# Shaping a minibinder against a NifU domain

An arginine projects from a helix of the target, offering a positive charge at a site otherwise rich in cysteines and nonpolar side chains. The target is a NIF system FeS cluster assembly NifU N-terminal domain-containing protein from the Patescibacteria group, and its partner is a 79-residue minibinder. Nothing here has been assayed: structures and effects on binding are all computed.

Target sequence: MATLYPHPVMRHCRAPQNYGRLKHPGQTFRGRNYFCGDALEISVKFDRRQKITAIAWQGSGCALTQAAASIFSEMIKGKTLDQVRRMKSETLIKQLKIELSPVRRKCALLPLYTMKQEDPAAD

Starting binder: SEEEDDRELARLQELWRESEGDPALALRAIARARRFAAALRLPRFDRADPPPPEKYHSGLENLLGDIESFRGIRLEDAQ

Predicted starting complex, target first:
């Protein structure tokens, strides 16, 4: 049983979670990584308590960015935007189970930056 | 073979270093790196918006980072 627990990056690259578009989103966020030109669009729906009940994302980018978007989309279900915006970068990075250079870290954090509406190119 | 793959990765890393300030070389190296990734059967994502030429060098750096990481993961999973 050599692959009983496949690496999360490989699993999410092969079977992305929540990839696509929502028909009736409550809000849509768009972000871009100016280092490499990757782009991400995240759409969400909210319940009456302002918790995220549905999420979809699409994007162009490297495999690391896509895996991170897939993982992130699962992490934020049930959270409010305030909770997402307070999420520490390390919480997402730890889920990737891979060591990242500073440059590659920016790629992995694009989903979080997109929802925070921060500019990762503001070096 | 693993030896051939090591040589190709080393060559791509050399091309990346040579491509600083040379977008045409960086673009050619990106194409070669994509063929290498496909030969290794690594995950592939379509890019709808290609980066501008001044980002080719950093885009190549990131692509080689994907190849290195995913190849490393693939080798660790093989037993």
């Amino acid at each position: 049983m050599a692959t009983l627990y496949p690496h999360p990056v490989m699993r999410h690259c092969r079977a992305p979670q929540n990839y696509g578009r929502l028909k009736h989103p409550g809000q849509t966020f768009r972000g871009r990584n100016y280092f490499c030109g990757d782009a991400l669009e995240i759409s969400v729906k909210f319940d009456r308590r302002q918790k995220i009940t549905a999420i979809a994302w699409q994007g162009s980018g490297c495999a690391l960015t896509q895996a991170a978007a897939s993982i992130f989309s699962e992490m934020i279900k049930g959270k409010t935007l305030d909770q997402v915006r307070r999420m520490k970068s390390e919480t997402l990075i730890k889920q990737l189970k891979i060591e990242l250079s500073p440059v590659r870290r920016k790629c992995a954090l694009l989903p979080l930056y997109t929802m925070k509406q921060e500019d990762p190119a503001a070096d | 073979s693993e030896e051939e793959d090591d040589r190709e990765l080393a060559r791509l890393q050399e091309l990346w270093r040579e491509s600083e300030g040379d977008p045409a070389l960086a673009l050619r190296a990106i194409a070669r790196a994509r063929r290498f990734a496909a030969a290794l059967r690594l995950p592939r994502f379509d890019r709808a918006d290609p980066p501008p030429p001044e980002k080719y060098h950093s885009g190549l750096e990131n692509l080689l980072g994907d190849i290195e990481s995913f190849r490393g993961i693939r080798l660790e999973d093989a037993q």

That arginine is Arg104. On the binder's third helix, Asp66 forms a salt bridge with it, while Ser69 and the Gly65 backbone supply hydrogen bonds. Binder Asn62 rests against target Cys62, and binder Phe70 and Ile73 cover the area around target Met10, joined by Pro43 from a loop. Each candidate is built on, and compared with, the best design so far, called the working design.

## 1. F45P

With F45P, the binder is predicted to rank far below the working design. In the binder's loop, Phe45 lies against target Cys13 and Ala63; with proline there, the binder cannot be placed reliably. Losing the aromatic ring or restricting the backbone could be responsible.

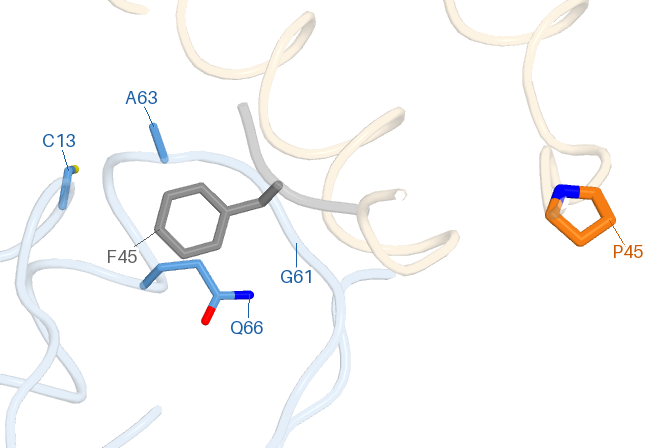
F45P laid onto the earlier pose, with the old side chain gray, the new one orange, and target Cys13, Gly61, Ala63 and Gln66 blue. Dashes in these pictures mark polar contacts in a single prediction; the discussion ignores those that don't recur across predictions.

## 2. R44I

In the modelled complex, R44I is roughly affinity-neutral. The binder's loop residue Arg44 has no lasting partner on the target, and isoleucine only grazes target Ala63. Binder Ser58 gains contact with target Cys36 while binder Phe45 leaves Ala63, perhaps an even trade. The starting sequence remains the working design.

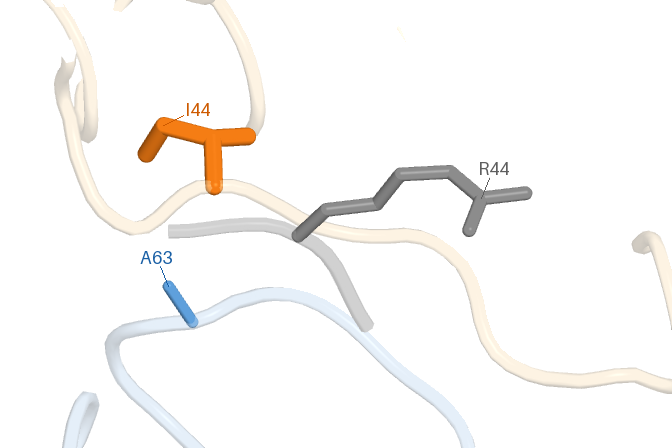
R44I beside target Ala63.

## 3. F70L

Predicted affinity for F70L stays about the same. On the third helix, Phe70 reaches target Val9, Met10 and Ala63, whereas the smaller leucine keeps only Met10. Binder Pro43 picks up target Arg14, and binder Asn62 loses target Cys62. The ring appears dispensable, but the working design is unchanged.

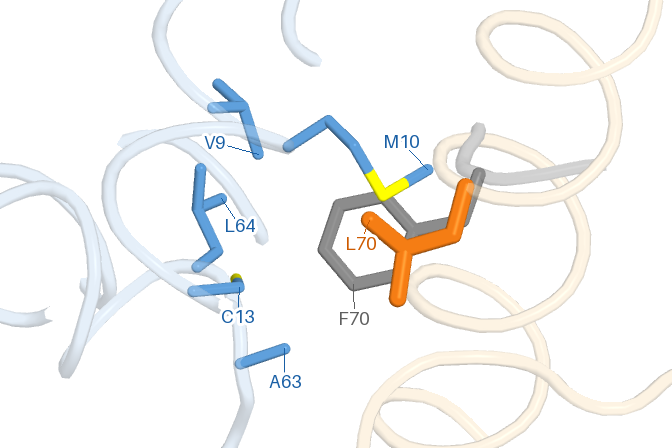
F70L among target Val9, Met10, Cys13, Ala63 and Leu64.

## 4. R44I/F45P

With R44I/F45P, the binder is expected to rank far above the working design. Ile44 still only brushes target Ala63, but Pro45 now settles against Ala63 and Gln66, giving up the phenylalanine's contact with Cys13. Binder Pro43 adds target Arg14, and binder Lys55 adds target Cys36.

Neither substitution helps alone, so the gain belongs to the pair. A beta-branched isoleucine just before proline restricts the backbone, and may hold the loop in a shape that fits this surface. Both are carried forward.

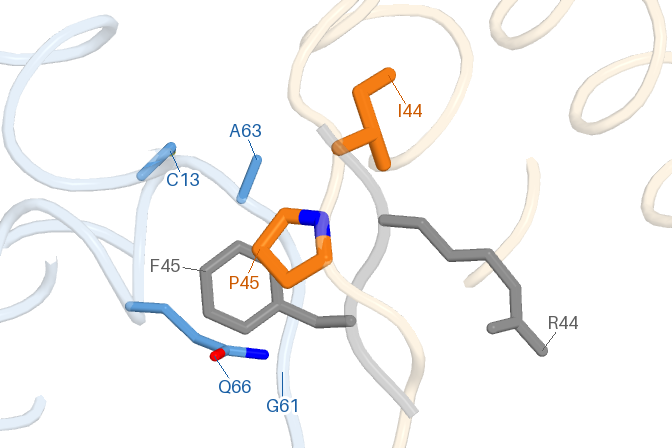
R44I/F45P with target Cys13, Gly61, Ala63 and Gln66.

## 5. A48K

A48K is computed to be an essentially neutral change. Neither alanine nor lysine at this loop position engages the target steadily, so the added charge presumably finds no partner. Ala48 stays.

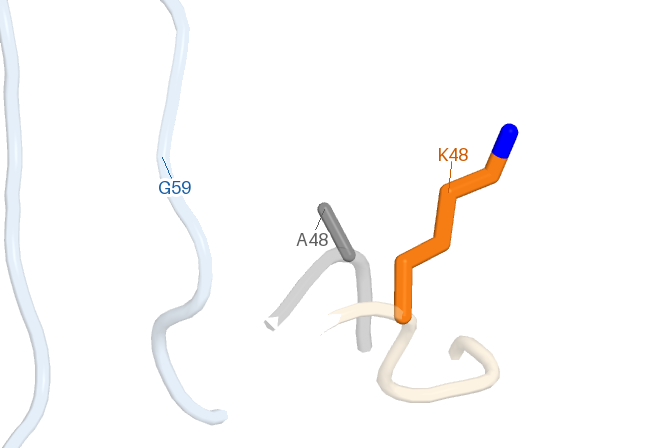
A48K with target Gly59.

## 6. D66E

Predicted affinity for D66E drops sharply. In the working design, Asp66 accepts hydrogen bonds from the backbone of target Ala63 and Leu64 while pairing with Arg104. Glutamate keeps those hydrogen bonds but loses the salt bridge. The backbones of binder Asn62 and Gly65 also release Arg104, and binder Pro45 leaves target Gln66. Since the charge is unchanged, the extra methylene probably spoils the spacing.

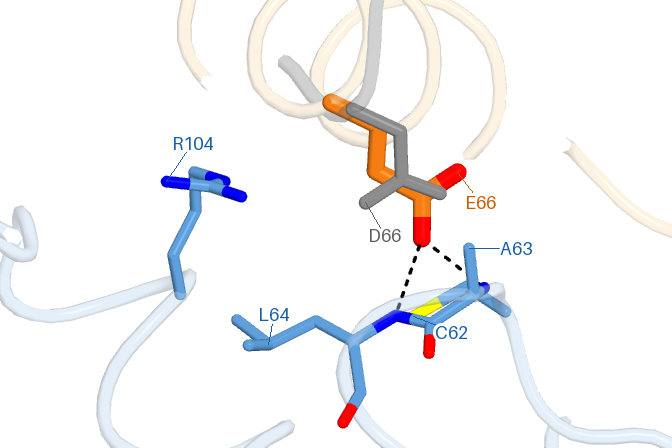
D66E with target Cys62, Ala63, Leu64 and Arg104.

## 7. S58R/D66G

With S58R/D66G, the binder's predicted rank falls far below the working design's. On the third helix, Ser58 hydrogen-bonds to the backbone of target Phe35 and touches Phe35 and Cys36; arginine retains only Cys36. Gly66 gives up the aspartate's polar network, scarcely reaching target Arg104, and the binder shifts position. Losing the carboxylate is a plausible cause, although this candidate cannot separate the substitutions.

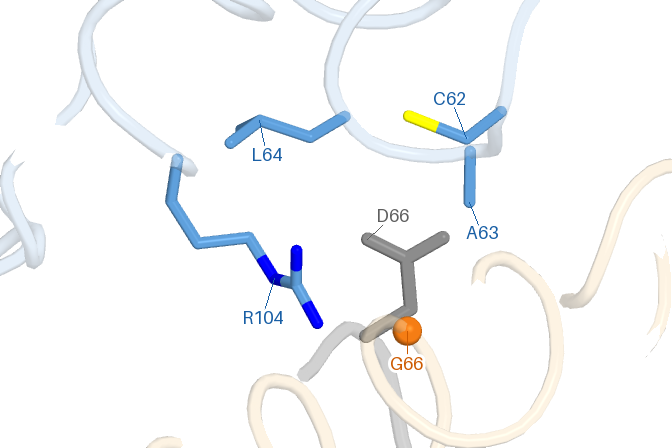
D66G with target Cys62, Ala63, Leu64 and Arg104.

## 8. P43M/K55M

In the computed complex, P43M/K55M is strongly affinity-reducing. The loop's Pro43 nestles against target Met10, Cys13 and Arg14, while Lys55, on the third helix, hydrogen-bonds to the backbone of target Tyr34 and lies along Phe35 and Cys36. The variant has no dependable placement. Methionine offers neither proline's rigidity nor lysine's charged amine, and either loss might matter.

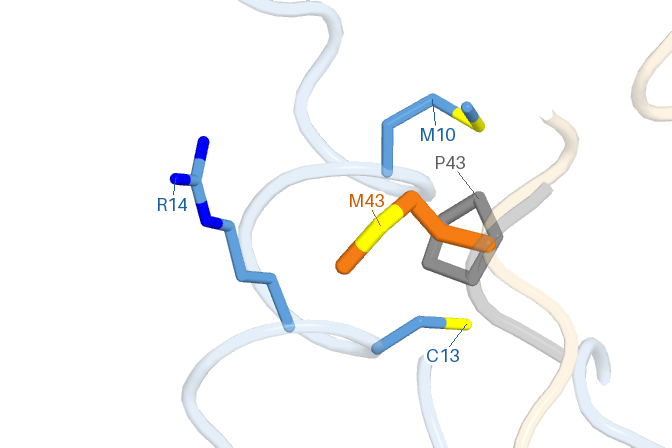
P43M with target Met10, Cys13 and Arg14.

## 9. P51F

Predicted affinity for P51F goes down. Pro51, in the binder's loop, only skims target Cys36, and phenylalanine finds no stable contact. Binder Pro45 also loses target Gln66. Direct contacts explain little here; the proline may help by shaping the loop, and it is retained.

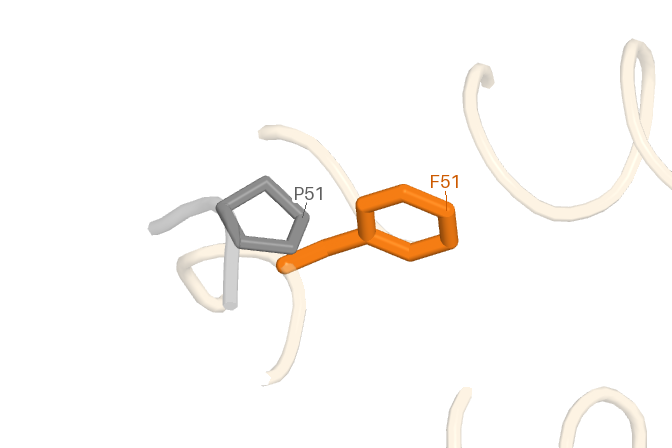
P51F with the old binder laid onto the new pose and no target residue near enough to draw.

## 10. N62I

With N62I, the binder is predicted to rank above the working design. Binder Asn62 touches target Cys62 and makes a backbone hydrogen bond to Arg104. Isoleucine loses that bond but fits among target Phe35, Cys36, Cys62, Val103 and Cys107. This largely nonpolar pocket plausibly suits a branched hydrocarbon better than an amide, even though binder Asp66 loses its bond to target Leu64. N62I joins the working design.

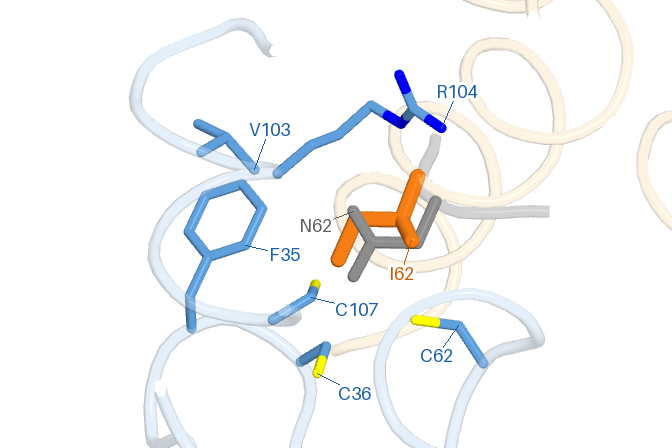
N62I among target Phe35, Cys36, Cys62, Val103, Arg104 and Cys107.

## 11. F70H/I73L

F70H/I73L greatly reduces modelled affinity. Phe70 now covers target Val9, Met10, Cys13 and Ala63, whereas the more polar histidine makes only glancing contact with Met10 and Ala63. A turn along the helix, Leu73 keeps target Met10 but exchanges His7 and Ile98 for Arg14. The binder moves, and its Pro43 and Pro45 lose contacts. Added polarity, altered branching or both may unsettle this patch.

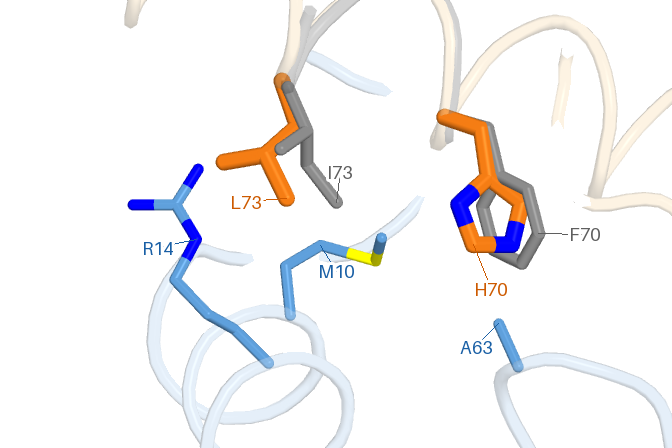
F70H/I73L with target Met10, Arg14 and Ala63, the old binder laid onto the new pose.

## 12. I62Y/D66Q

Predicted affinity for I62Y/D66Q falls steeply. No trustworthy bound arrangement emerges, so only the old contacts offer clues. Tyrosine may be too large for the pocket that binder Ile62 fills, and neutral glutamine cannot reproduce Asp66's salt bridge with target Arg104. Neither can be blamed individually.

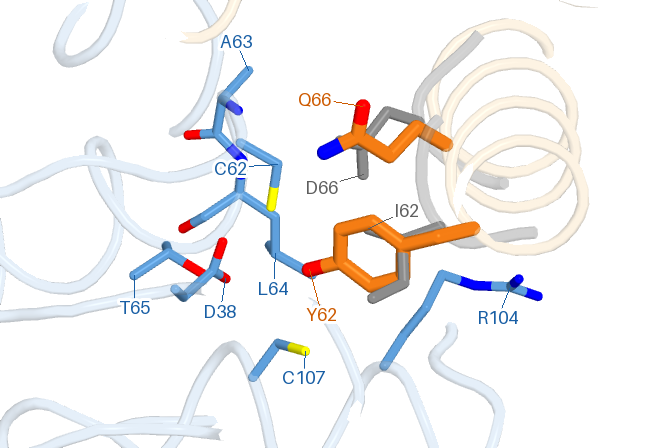
I62Y/D66Q with target residues including Cys62, Ala63, Arg104 and Cys107.

## 13. F70L

With F70L, now made alongside R44I/F45P/N62I, the binder is expected to rank above the working design. Leucine again keeps only target Met10, dropping Val9, Cys13 and Ala63. This time binder Asp66 regains its hydrogen bond to the backbone of target Leu64, and binder Ile73 reaches target Val9, although binder Ile62 loses target Cys36.

The smaller side chain may let the helix settle more closely once the other substitutions are present, which would fit its neutral showing in candidate 3. F70L is carried forward.

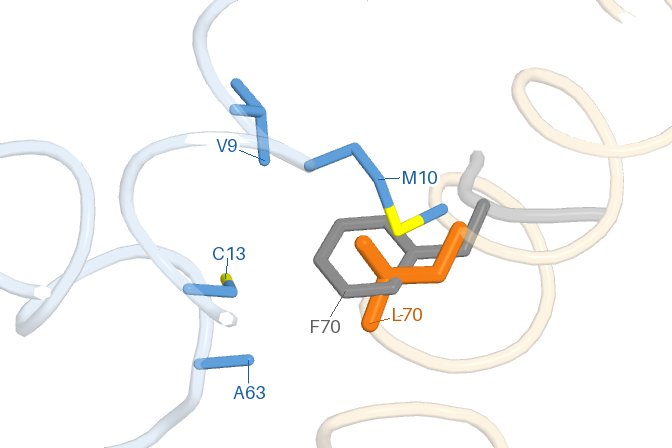
F70L with target Val9, Met10, Cys13 and Ala63.

## 14. K55Y/I73T

In the modelled complex, K55Y/I73T is affinity-reducing. Tyr55 spreads over target Phe35, Cys36 and Gly37 but lacks lysine's hydrogen bond to Tyr34. Thr73 keeps target His7 while surrendering Val9, Met10 and Ile98. New contacts from binder Ile62 and Asp77 apparently fail to compensate, though the cost could lie with either substitution.

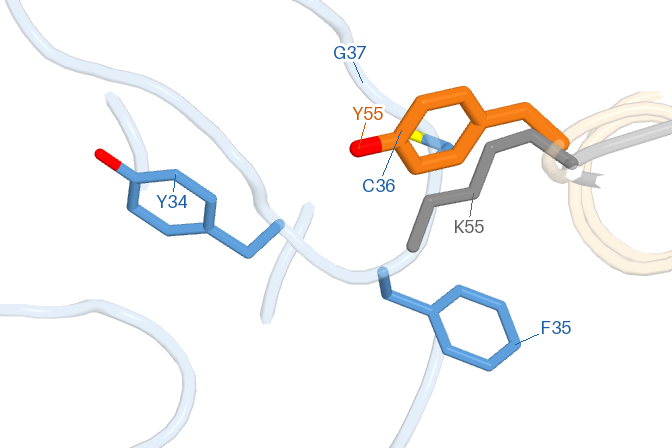
K55Y with target Tyr34, Phe35, Cys36 and Gly37.

## 15. K55N

Predicted affinity for K55N is about unchanged. Asparagine preserves the hydrogen bond to the backbone of target Tyr34, adds another to that of Phe35, and leans on Cys36 instead of Phe35. This suggests that a neutral hydrogen-bond donor can serve as well as a charged one here. The working design keeps Lys55.

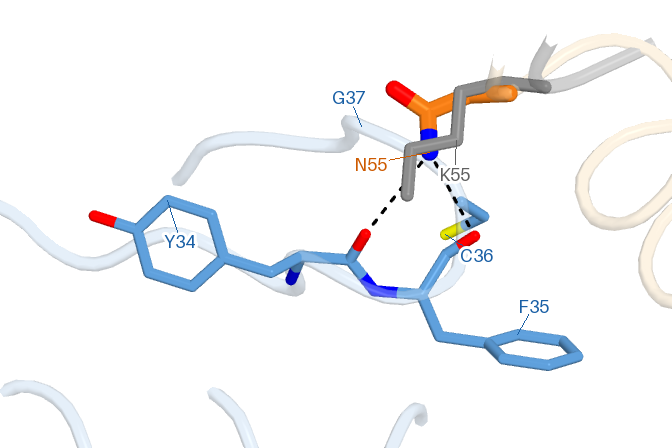
K55N with target Tyr34, Phe35, Cys36 and Gly37.

## 16. S69I

With S69I, the binder is predicted to rank below the working design. Ser69 hydrogen-bonds to target Arg104; isoleucine, having no hydroxyl, meets Val9, Ala63 and Leu64 instead. The binder is displaced, and its Pro43 comes away from target Met10, Cys13 and Arg14. Extra nonpolar contact on the helix seems to come at the expense of the loop's fit.

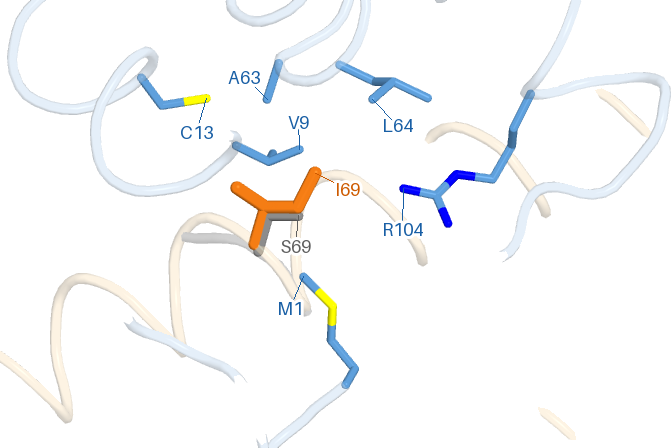
S69I with target residues including Val9, Ala63, Leu64 and Arg104, the old binder laid onto the new pose.

## 17. D77S

D77S is computed to be close to affinity-neutral. At the end of the third helix, Asp77 lightly brushes target Met1, Ala2, Thr3 and His7, and serine holds no steady contact. Those marginal interactions probably contribute little. Asp77 stays.

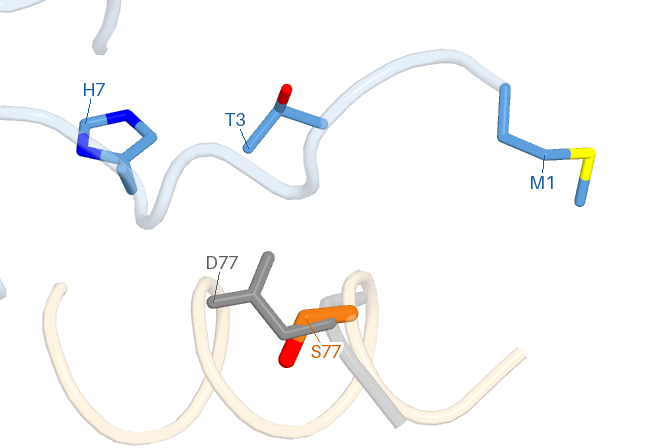
D77S with target Met1, Thr3 and His7.

## What this target wants from a binder

The best design overall is candidate 13, which carries R44I/F45P/N62I/F70L and is predicted to bind far better than the start.

Final binder: SEEEDDRELARLQELWRESEGDPALALRAIARARRFAAALRLPIPDRADPPPPEKYHSGLEILLGDIESLRGIRLEDAQ

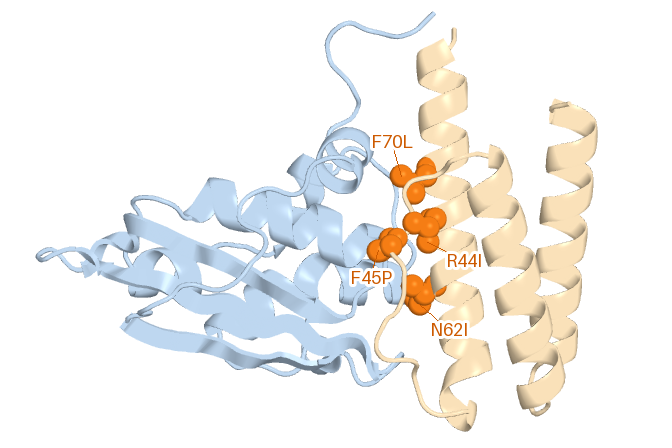
The whole final complex, with the target pale blue, the binder pale orange and the side chains that differ from the start as orange spheres.

The predictions favor a closely spaced polar center on the binder's third helix. Aspartate at 66 links target Arg104 to the backbone of Ala63 and Leu64, supported by the binder's Gly65 backbone and the small hydroxyl side chain of Ser69. On either side they favor aliphatic residues: isoleucine at 62 for the pocket lined by target Phe35, Cys62, Val103 and Cys107, and isoleucine at 73 for the patch around target Met10. Leucine at 70 is preferred there too, though only in the background containing the other retained substitutions.

At the edge, binder positions 55 and 58 hydrogen-bond to the backbone of target Tyr34 and Phe35, with lysine or asparagine acceptable at 55. The favored binder loop keeps Pro43 and Pro51 and takes Ile44 and Pro45 together, while its Arg47 pairs with target Asp38. Binder positions 48 and 77 tolerate the substitutions tried.

The predictions argue against lengthening Asp66, placing a bulky nonpolar residue at 69, replacing Pro51 with phenylalanine, or introducing Pro45 alone. Removing the charge at 66, putting tyrosine at 62 and making 70 or 73 more polar also look unfavorable, although that evidence comes only from paired substitutions.